# Reading an antibody interface on a HicB family antitoxin

The surface this antibody covers runs from an acidic loop, across short strands and a loop bearing aromatic and serine residues, to a helix that mixes hydrophobic and acidic side chains. The target is a bacterial HicB family antitoxin, and the binder is an Fv with a heavy chain (HC) and a light chain (LC).

Target: MADASHYTYRVTWSEDDGEFVGAVAEFPSLSWLAETQAEALDGVIGVVREVLEDMALTGEQPPVPIADRPYSGKFMVRTSPQVHRTLAIEAEEQGVSLNMLVNQKITAPTAPRSAAAGAA

Starting binder: VH: QVQLVQSGAEVKKPGSSVKVSCRASGGIPRLGRVSWVRQAPGQGLEWMGGIYRYRSYIHYAQKFQGRVTITADASTSTAYMELSSLRSEDTAVYYCARLTYHFDQDDGYIFRFLDYWGQGTLVTVSS VL: AIRMTQSPSSVSASVGDRVTITCRASQSKNYTYAWYQQKPGKAPKLLIYSPSTLPSGVPSRFSGSGSGTDFTLTISSLQPEDFATYYCQQEKNYRSTFGPGTKVDIK

Predicted starting complex, target first:
Amino acid sequence: MADASHYTYRVTWSEDDGEFVGAVAEFPSLSWLAETQAEALDGVIGVVREVLEDMALTGEQPPVPIADRPYSGKFMVRTSPQVHRTLAIEAEEQGVSLNMLVNQKITAPTAPRSAAAGAA
Amino acid sequence: QVQLVQSGAEVKKPGSSVKVSCRASGGIPRLGRVSWVRQAPGQGLEWMGGIYRYRSYIHYAQKFQGRVTITADASTSTAYMELSSLRSEDTAVYYCARLTYHFDQDDGYIFRFLDYWGQGTLVTVSS
Amino acid sequence: AIRMTQSPSSVSASVGDRVTITCRASQSKNYTYAWYQQKPGKAPKLLIYSPSTLPSGVPSRFSGSGSGTDFTLTISSLQPEDFATYYCQQEKNYRSTFGPGTKVDIK
Repeated sequence: MADASHYTYRVTWSEDDGEFVGAVAEFPSLSWLAETQAEALDGVIGVVREVLEDMALTGEQPPVPIADRPYSGKFMVRTSPQVHRTLAIEAEEQGVSLNMLVNQKITAPTAPRSAAAGAA
Repeated sequence: QVQLVQSGAEVKKPGSSVKVSCRASGGIPRLGRVSWVRQAPGQGLEWMGGIYRYRSYIHYAQKFQGRVTITADASTSTAYMELSSLRSEDTAVYYCARLTYHFDQDDGYIFRFLDYWGQGTLVTVSS
Repeated sequence: AIRMTQSPSSVSASVGDRVTITCRASQSKNYTYAWYQQKPGKAPKLLIYSPSTLPSGVPSRFSGSGSGTDFTLTISSLQPEDFATYYCQQEKNYRSTFGPGTKVDIK
């Protein structure tokens, strides 16, 4: 059973509700409103525990807490066929793999090219 | 089959209190979470409050705060709603309904809804 | 505080007609939605949740759609048993708000 204390909780003020909102990243639709930050946090943790108990009874698998996930560095990117083709051509012309080209682009600083409109 | 059975209709005088019971029977494995919803004659549905398994997790609609008390007895699978300081405008049918959820494994969303409703309890407040 | 509206407030339609009911909420983020059908003298019944899922036993002529603050219930071919009042519901943080209801009369 996942440990409820390992999930990522946040308490914020809601002007619309006039109360504090306890929220949890791994369960985006769960929250708990209360008059104080402490009550909001305790309430949302309690709701998560109740959900975890129900999941255990039904055999449902809860989300793994973000804090407990291994990050391998591997993930899938889904993009348009046009972008995919452009990247494949560029990778071939540069003599690198598609993965290497993508890594170069996502790790590069977001430096403007000299033609950028930022000439103020 | 799966049923929420409520206590019978009541006639009350202004200023008094009423306590309505709601018991799970049939195929419901447990009551869990209960919401209370009322409906005045010719009017729409109005949520009053709800209770959850850890008895410290109770919400009341602001309109009823201070007049409504919601409790539950897990050993008998029964929830209760008590409304005090009754007025004529509290004349309504009072429903209990089970709050349940569906967990979407793909995106982690929990969708909540009222899947089973009691038959309703008419409370009439008149002098 | 969440405010909800429904339109139309009532409709008279013939068997076989397509009926569309619209619900608008004042807030949209992290809310769950449901539709309930209530026949005269009966408790409400769950019809649709979030925003297009039909529970087992609900006829396929009912469908739901929408996102954000606006969502709809559609009855593709109205049947005599569809005479009822329809309520939308928005739920956040175990607190619920119902729309004012739409009465469907079959002529």

All structures and binding effects here are computed, not measured. Numbering is sequential along each chain. Binder residues are marked HC or LC, and unmarked residues belong to the target. Each mutant is built on and compared with the baseline, the best design so far, beginning with the starting binder.

## HC Y101->M + HC G108->A + HC R112->F

By prediction, this mutant should bind about as well as the baseline, which stays. All three sites lie in CDR-H3. HC M101 still packs against V51 and D54 but loses tyrosine's hydrogen bond to D54. HC F112 trades a hydrogen bond to the S29 backbone for packing on L30, while HC 108 only grazes the target with either residue. The gains and losses may cancel.

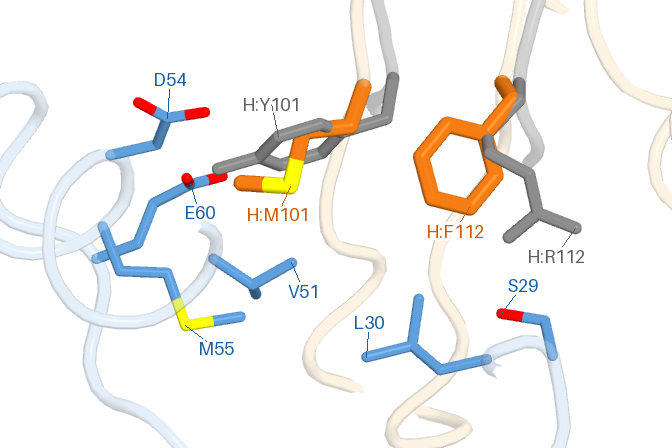
HC Y101->M and HC R112->F near S29, L30, V51 and D54, with old side chains gray, new ones orange and target residues blue. Here and below, any dashes link polar atoms that lie close in one sampled model; the text counts only contacts that most of the models share.

## HC Y101->A + HC Q105->H + LC R95->N

This combination is predicted to be unfavorable and is dropped. No reliable pose emerges, so its contacts are unknown. It removes the HC Y101 ring from the helix, replaces the glutamine bonded to the Q61 backbone, and takes away the CDR-L3 charge paired with E19. Any of these could matter.

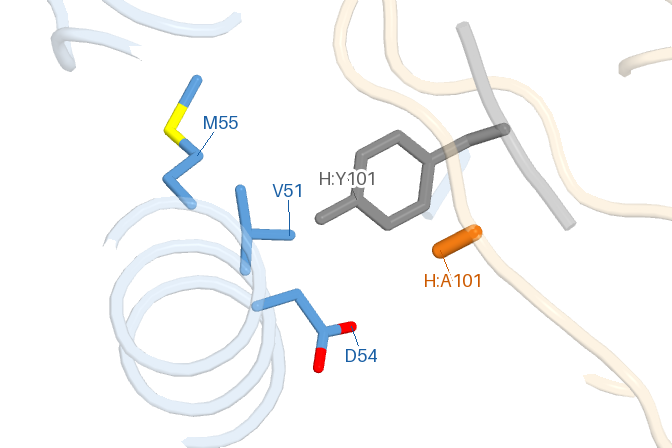
HC Y101->A beside V51, D54 and M55.

## HC Y52->R + LC N30->T + LC Y94->W

Given these substitutions, the binder is expected to bind much as before, so the baseline stands. In CDR-H2, HC 52 exchanges packing on W32 for a salt bridge to E50, while HC R33 stops packing against E50. LC W94 keeps W32 and V47, reaches L30 and hydrogen-bonds to the S31 backbone. LC 30, in CDR-L1, loses its faint touch on P28. Added contacts need not add up to a gain.

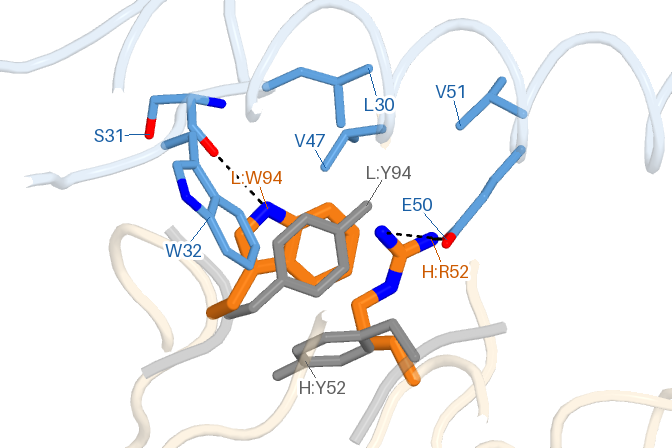
LC Y94->W and HC Y52->R among L30, S31, W32, V47 and E50.

## HC Y54->I + HC Y57->N + LC N93->E

In the modelled complex, this change reduces affinity and is discarded. The pose is uncertain, leaving only the old contacts to reason from. HC Y54 packs on E50 and bonds to E53, and HC Y57 lies against W32, G43 and G46. Glycines leave room for a ring on a helix, which asparagine may fill poorly. LC E93 also brings negative charge toward an already acidic target.

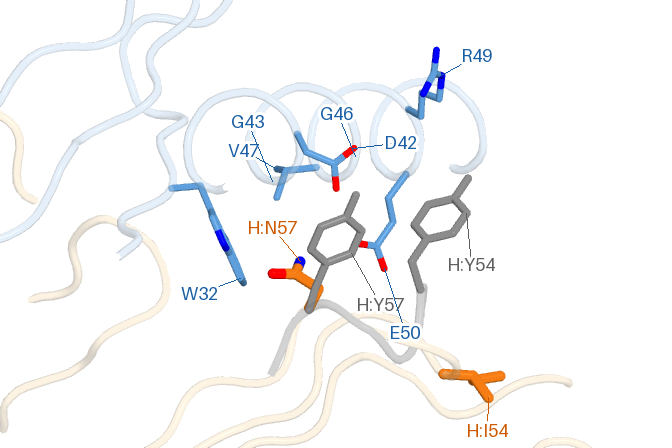
HC Y57->N and HC Y54->I laid onto the earlier pose, near W32, G43, G46 and E50.

## HC Y109->D + LC N93->S

As a result of this pair, predicted affinity increases, and the mutant becomes the baseline. In CDR-H3, HC D109 keeps tyrosine's packing on P28 and S29 and adds hydrogen bonds to the S29 side chain and backbone. In CDR-L3, LC S93 bonds to the backbone of S31 and L33 and packs against W32 and L33. LC N30 gains a bond to the P28 backbone and LC Q27 one to D17, although HC R53 loses its salt bridge to D54. Short polar side chains plausibly let both loops approach the target's main chain.

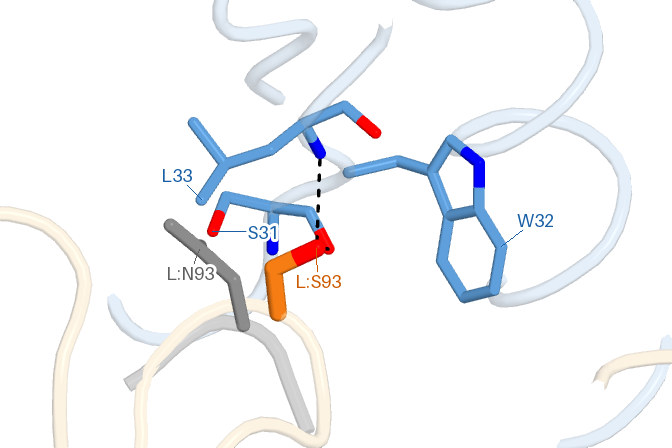
LC N93->S beside S31, W32 and L33.

## HC R33->L + LC Y31->F + LC S93->R

This mutant should bind less tightly by prediction, and it is set aside without a dependable pose. Leucine cannot replace the salt bridges that HC R33, in CDR-H1, makes to the acidic helix, and arginine may be too long for the space LC S93 occupies. LC Y31 only brushes S29 to begin with.

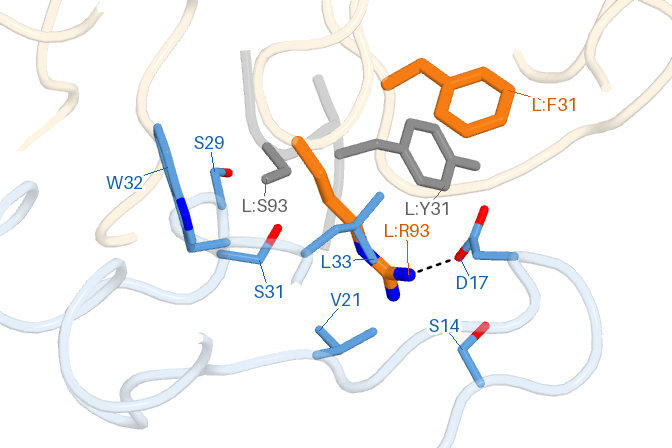
LC S93->R and LC Y31->F near S29, S31, W32 and L33.

## HC T100->F + LC S93->N

The pair is computed to be unfavorable, and the baseline is kept. Again the pose is unresolved. HC T100 has no steady target contact, whereas LC S93 bonds to the target's backbone, so suspicion falls on the return to asparagine, though it is not tested alone.

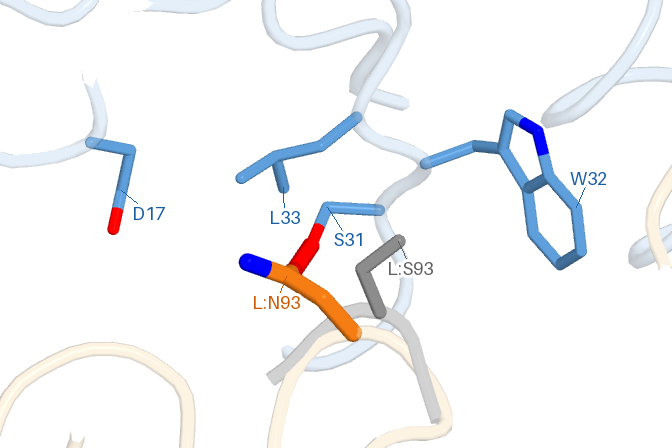
LC S93->N near S31, W32 and L33.

## HC R112->K + LC Q27->L + LC S93->N

With these substitutions, the binder is expected to bind worse, so none is kept. LC N93 bonds to S31 and packs on L33, but lacks serine's bonds to the target backbone and its W32 contact. LC L27 gives up glutamine's contacts with D16 and D17. HC K112 retains the S29 backbone bond but no longer packs on L30. Each site loses something, so the cost may be shared.

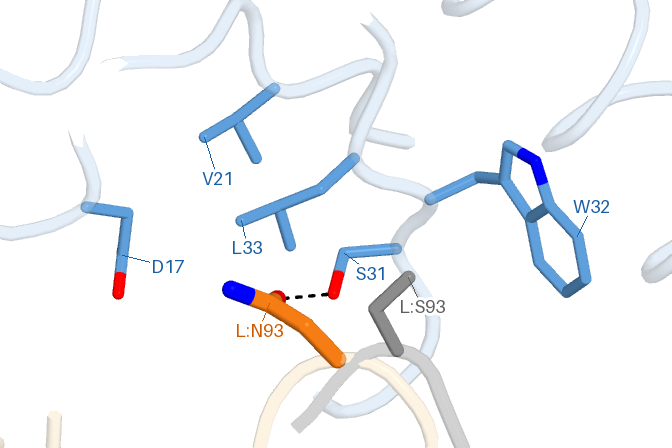
LC S93->N with D17, S31, W32 and L33.

## HC G32->H + HC I58->T + HC F103->Y

In the model, this change enhances affinity and becomes the baseline. HC Y103 packs against F27, M55 and P63 just as phenylalanine does, and neither HC 32 nor HC 58 steadily touches the target, before or after. HC Y101 even loses its hydrogen bond to D54. The contacts do not explain the gain.

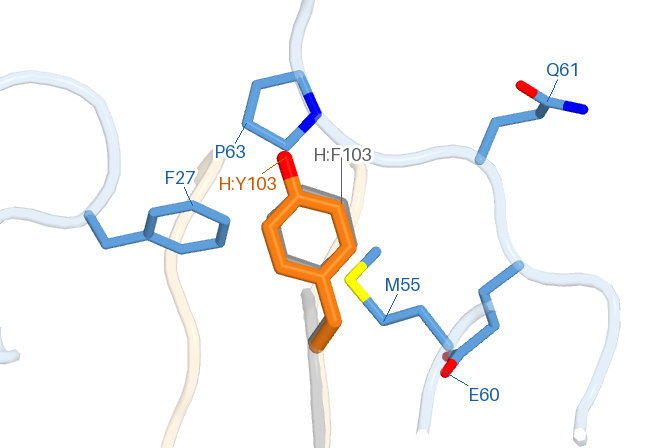
HC F103->Y among F27, M55 and P63.

## HC T100->F + HC I110->V + LC Y94->F

Predicted affinity rises with these substitutions, and all are carried forward. HC V110 preserves isoleucine's packing on F27, L30 and V51 and its backbone bond to S29. LC F94 leaves V47 and only skims W32, while HC Y101 picks up V47. HC F100 makes no steady contact. The source of the gain is unclear, but phenylalanine is evidently tolerated here, strengthening the earlier suspicion of LC S93->N.

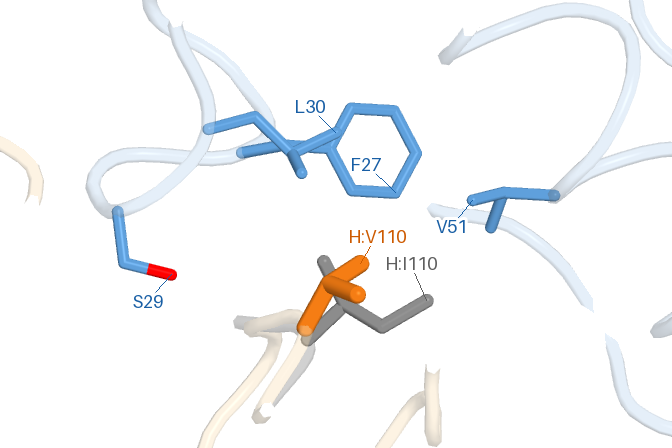
HC I110->V against F27, S29, L30 and V51.

## HC S56->G + HC D109->Y + LC S93->N

The mutant should bind far less tightly in the model and is rejected. Restoring the starting residues at HC 109 and LC 93 removes their hydrogen bonds to S29 and the L33 backbone, respectively. The pose shifts, and HC Y52 loses contacts it has formed with E50. This fits the value of short polar residues at those sites, although HC G56, with no steady contact itself, could also loosen CDR-H2.

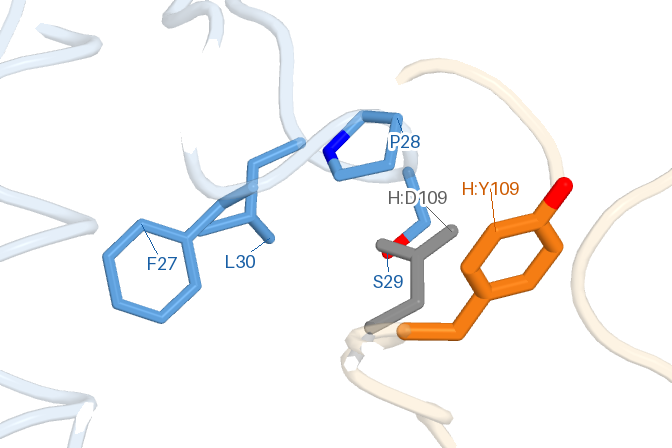
HC D109->Y beside F27, P28, S29 and L30.

## HC Y54->N + LC Y31->L

This pair is predicted to be favorable and forms the new baseline. HC N54 keeps the packing on E50 and adds a hydrogen bond, as suits an amide beside a carboxylate. LC 31 goes from grazing D17 and S29 to bonding with S29 through its own backbone, so leucine probably helps by letting CDR-L1 settle. Elsewhere, HC Y103 gains packing on E60 and a bond to the Q61 backbone.

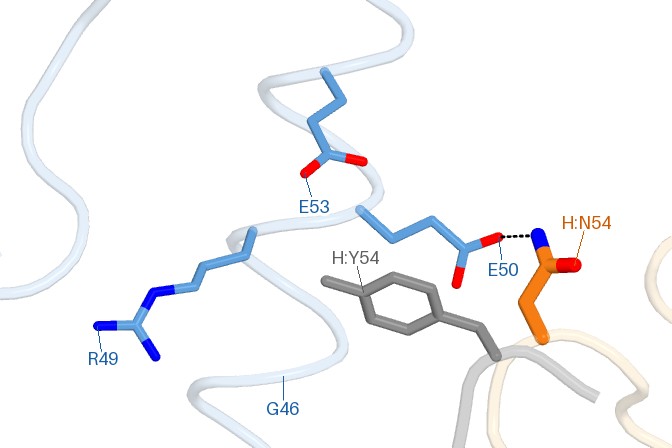
HC Y54->N near R49, E50 and E53.

## HC Y101->E + LC S93->R

Given this pair, the binder is expected to bind far worse, and the baseline remains. No trustworthy pose is found. Glutamate replaces a ring packed on V47 with a negative charge near the acidic helix, and arginine may again crowd the strand at W32 and L33.

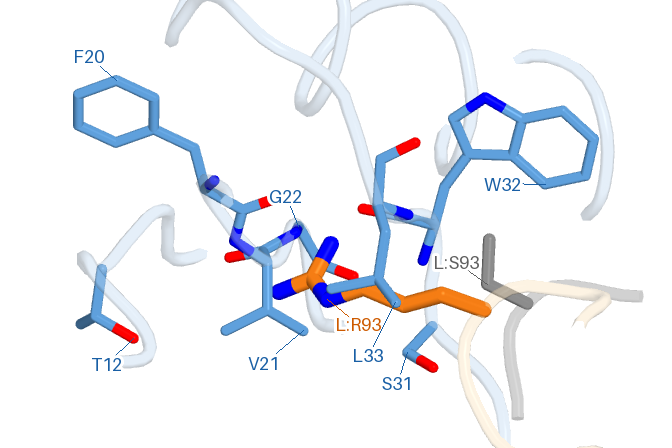
LC S93->R laid onto the earlier pose, near V21, S31, W32 and L33.

## HC N54->K + LC Q27->N + LC F94->V

For the modelled complex, this change sharply reduces affinity and is dropped. HC K54 forms a salt bridge with E53 but abandons E50, and HC Y52 loses its E50 hydrogen bond too. The shorter LC N27 no longer reaches D16 or D17. LC V94 still packs on W32 and adds L33. Complementary charge apparently cannot offset the lost contacts.

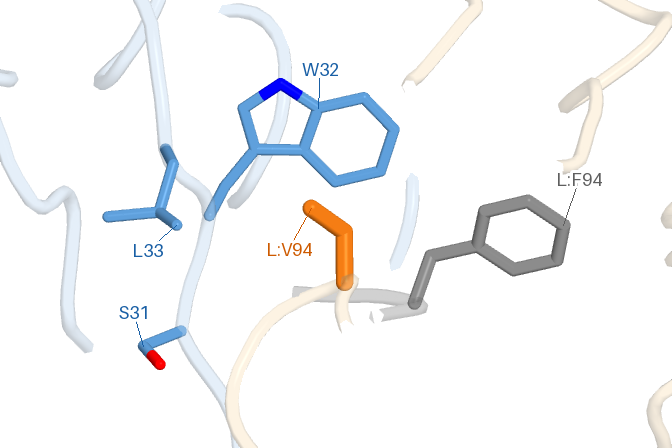
LC F94->V beside S31, W32 and L33.

## HC Y52->F + HC R55->N

Computed affinity decreases with these CDR-H2 substitutions, so neither is kept. HC F52 stays on W32 but, lacking the hydroxyl, loses its hydrogen bond and packing with E50. HC N55 gives up arginine's contact with G43. Although HC R33 regains a salt bridge to D54, HC Y101 leaves V47 and HC Y103 leaves E60 and Q61, suggesting the effect spreads into CDR-H3.

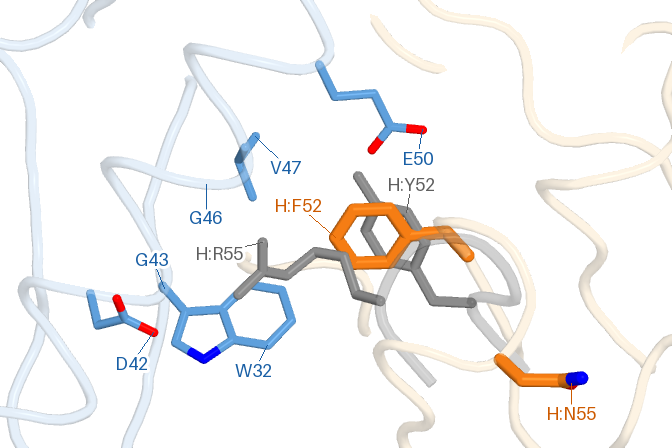
HC Y52->F and HC R55->N near W32, G43 and E50.

## HC D109->M + HC F111->Y + LC L31->G

By prediction, this mutant should bind far less tightly, and it is discarded. HC M109 touches only S29, losing aspartate's hydrogen bonds and its packing on F27 and P28. LC G31 loses the backbone bonds to S29, perhaps because glycine makes the loop more flexible. HC 111 loses a marginal touch on that same serine, so all three substitutions weaken contact with one target residue.

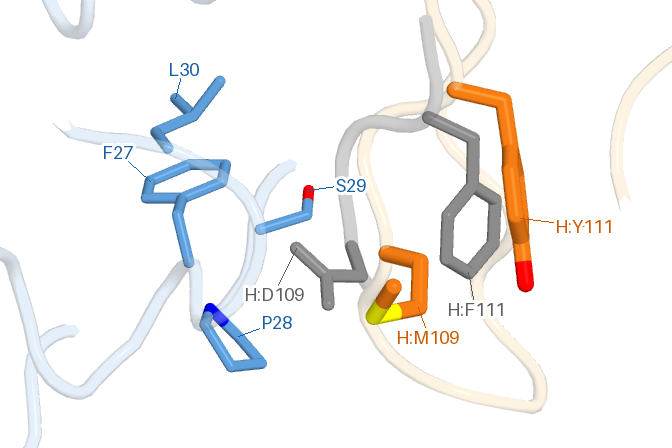
HC D109->M and HC F111->Y around F27, P28, S29 and L30.

## HC N54->S + LC N30->S

This pair is predicted to be strongly unfavorable and is not adopted. HC S54 merely grazes E50, and LC S30 loses the hydrogen bonds to P28 and S31. HC Y103 also lets go of E60 and Q61. Serine seems too short to stand in for asparagine at one or both sites.

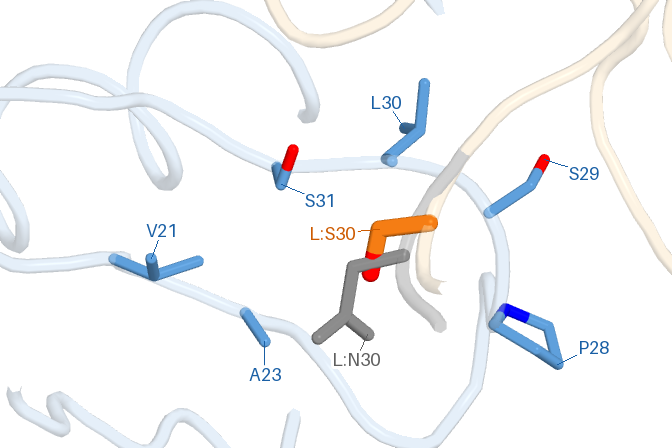
LC N30->S near P28, S29 and S31.

## The resulting design and what the target favors

The best design is the baseline reached with HC Y54->N + LC Y31->L. It also carries HC G32->H + HC I58->T + HC T100->F + HC F103->Y + HC Y109->D + HC I110->V + LC N93->S + LC Y94->F. It is predicted to bind far better than the start, with a confidently modelled interface.

Final binder: VH: QVQLVQSGAEVKKPGSSVKVSCRASGGIPRLHRVSWVRQAPGQGLEWMGGIYRNRSYTHYAQKFQGRVTITADASTSTAYMELSSLRSEDTAVYYCARLFYHYDQDDGDVFRFLDYWGQGTLVTVSS VL: AIRMTQSPSSVSASVGDRVTITCRASQSKNLTYAWYQQKPGKAPKLLIYSPSTLPSGVPSRFSGSGSGTDFTLTISSLQPEDFATYYCQQEKSFRSTFGPGTKVDIK

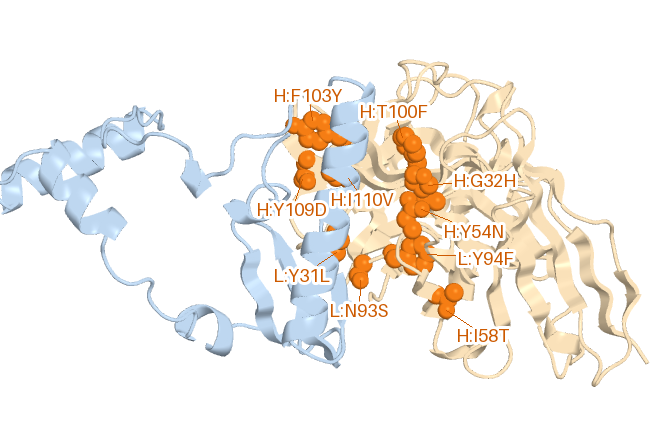
The final complex, with the target pale blue, the binder pale orange and side chains that differ from the start as orange spheres.

Because substitutions always come in groups, preferences at single positions are inferences. The predictions favor close hydrogen bonding along P28 to L33, much of it to the backbone: aspartate at HC 109, serine at LC 93, asparagine at LC 30 and leucine at LC 31, with HC R112 also bonding to S29.

On the helix, they favor surrounding E50 with HC R33 and the hydrogen-bond donors HC Y52 and HC N54. At the acidic loop, LC Q27, LC K92 and LC R95 meet D16, D17 and E19. Hydrophobic patches suit aromatic or aliphatic partners: HC Y57 and LC F94 on W32, HC Y101 on V47, HC Y103 on F27, M55 and P63, and HC V110 on F27, L30 and V51.

The predictions argue against side chains larger than serine at LC 93, tyrosine or methionine at HC 109, alanine or glutamate at HC 101, and replacements that give up the hydrogen bonds at HC 54, LC 27 or LC 30.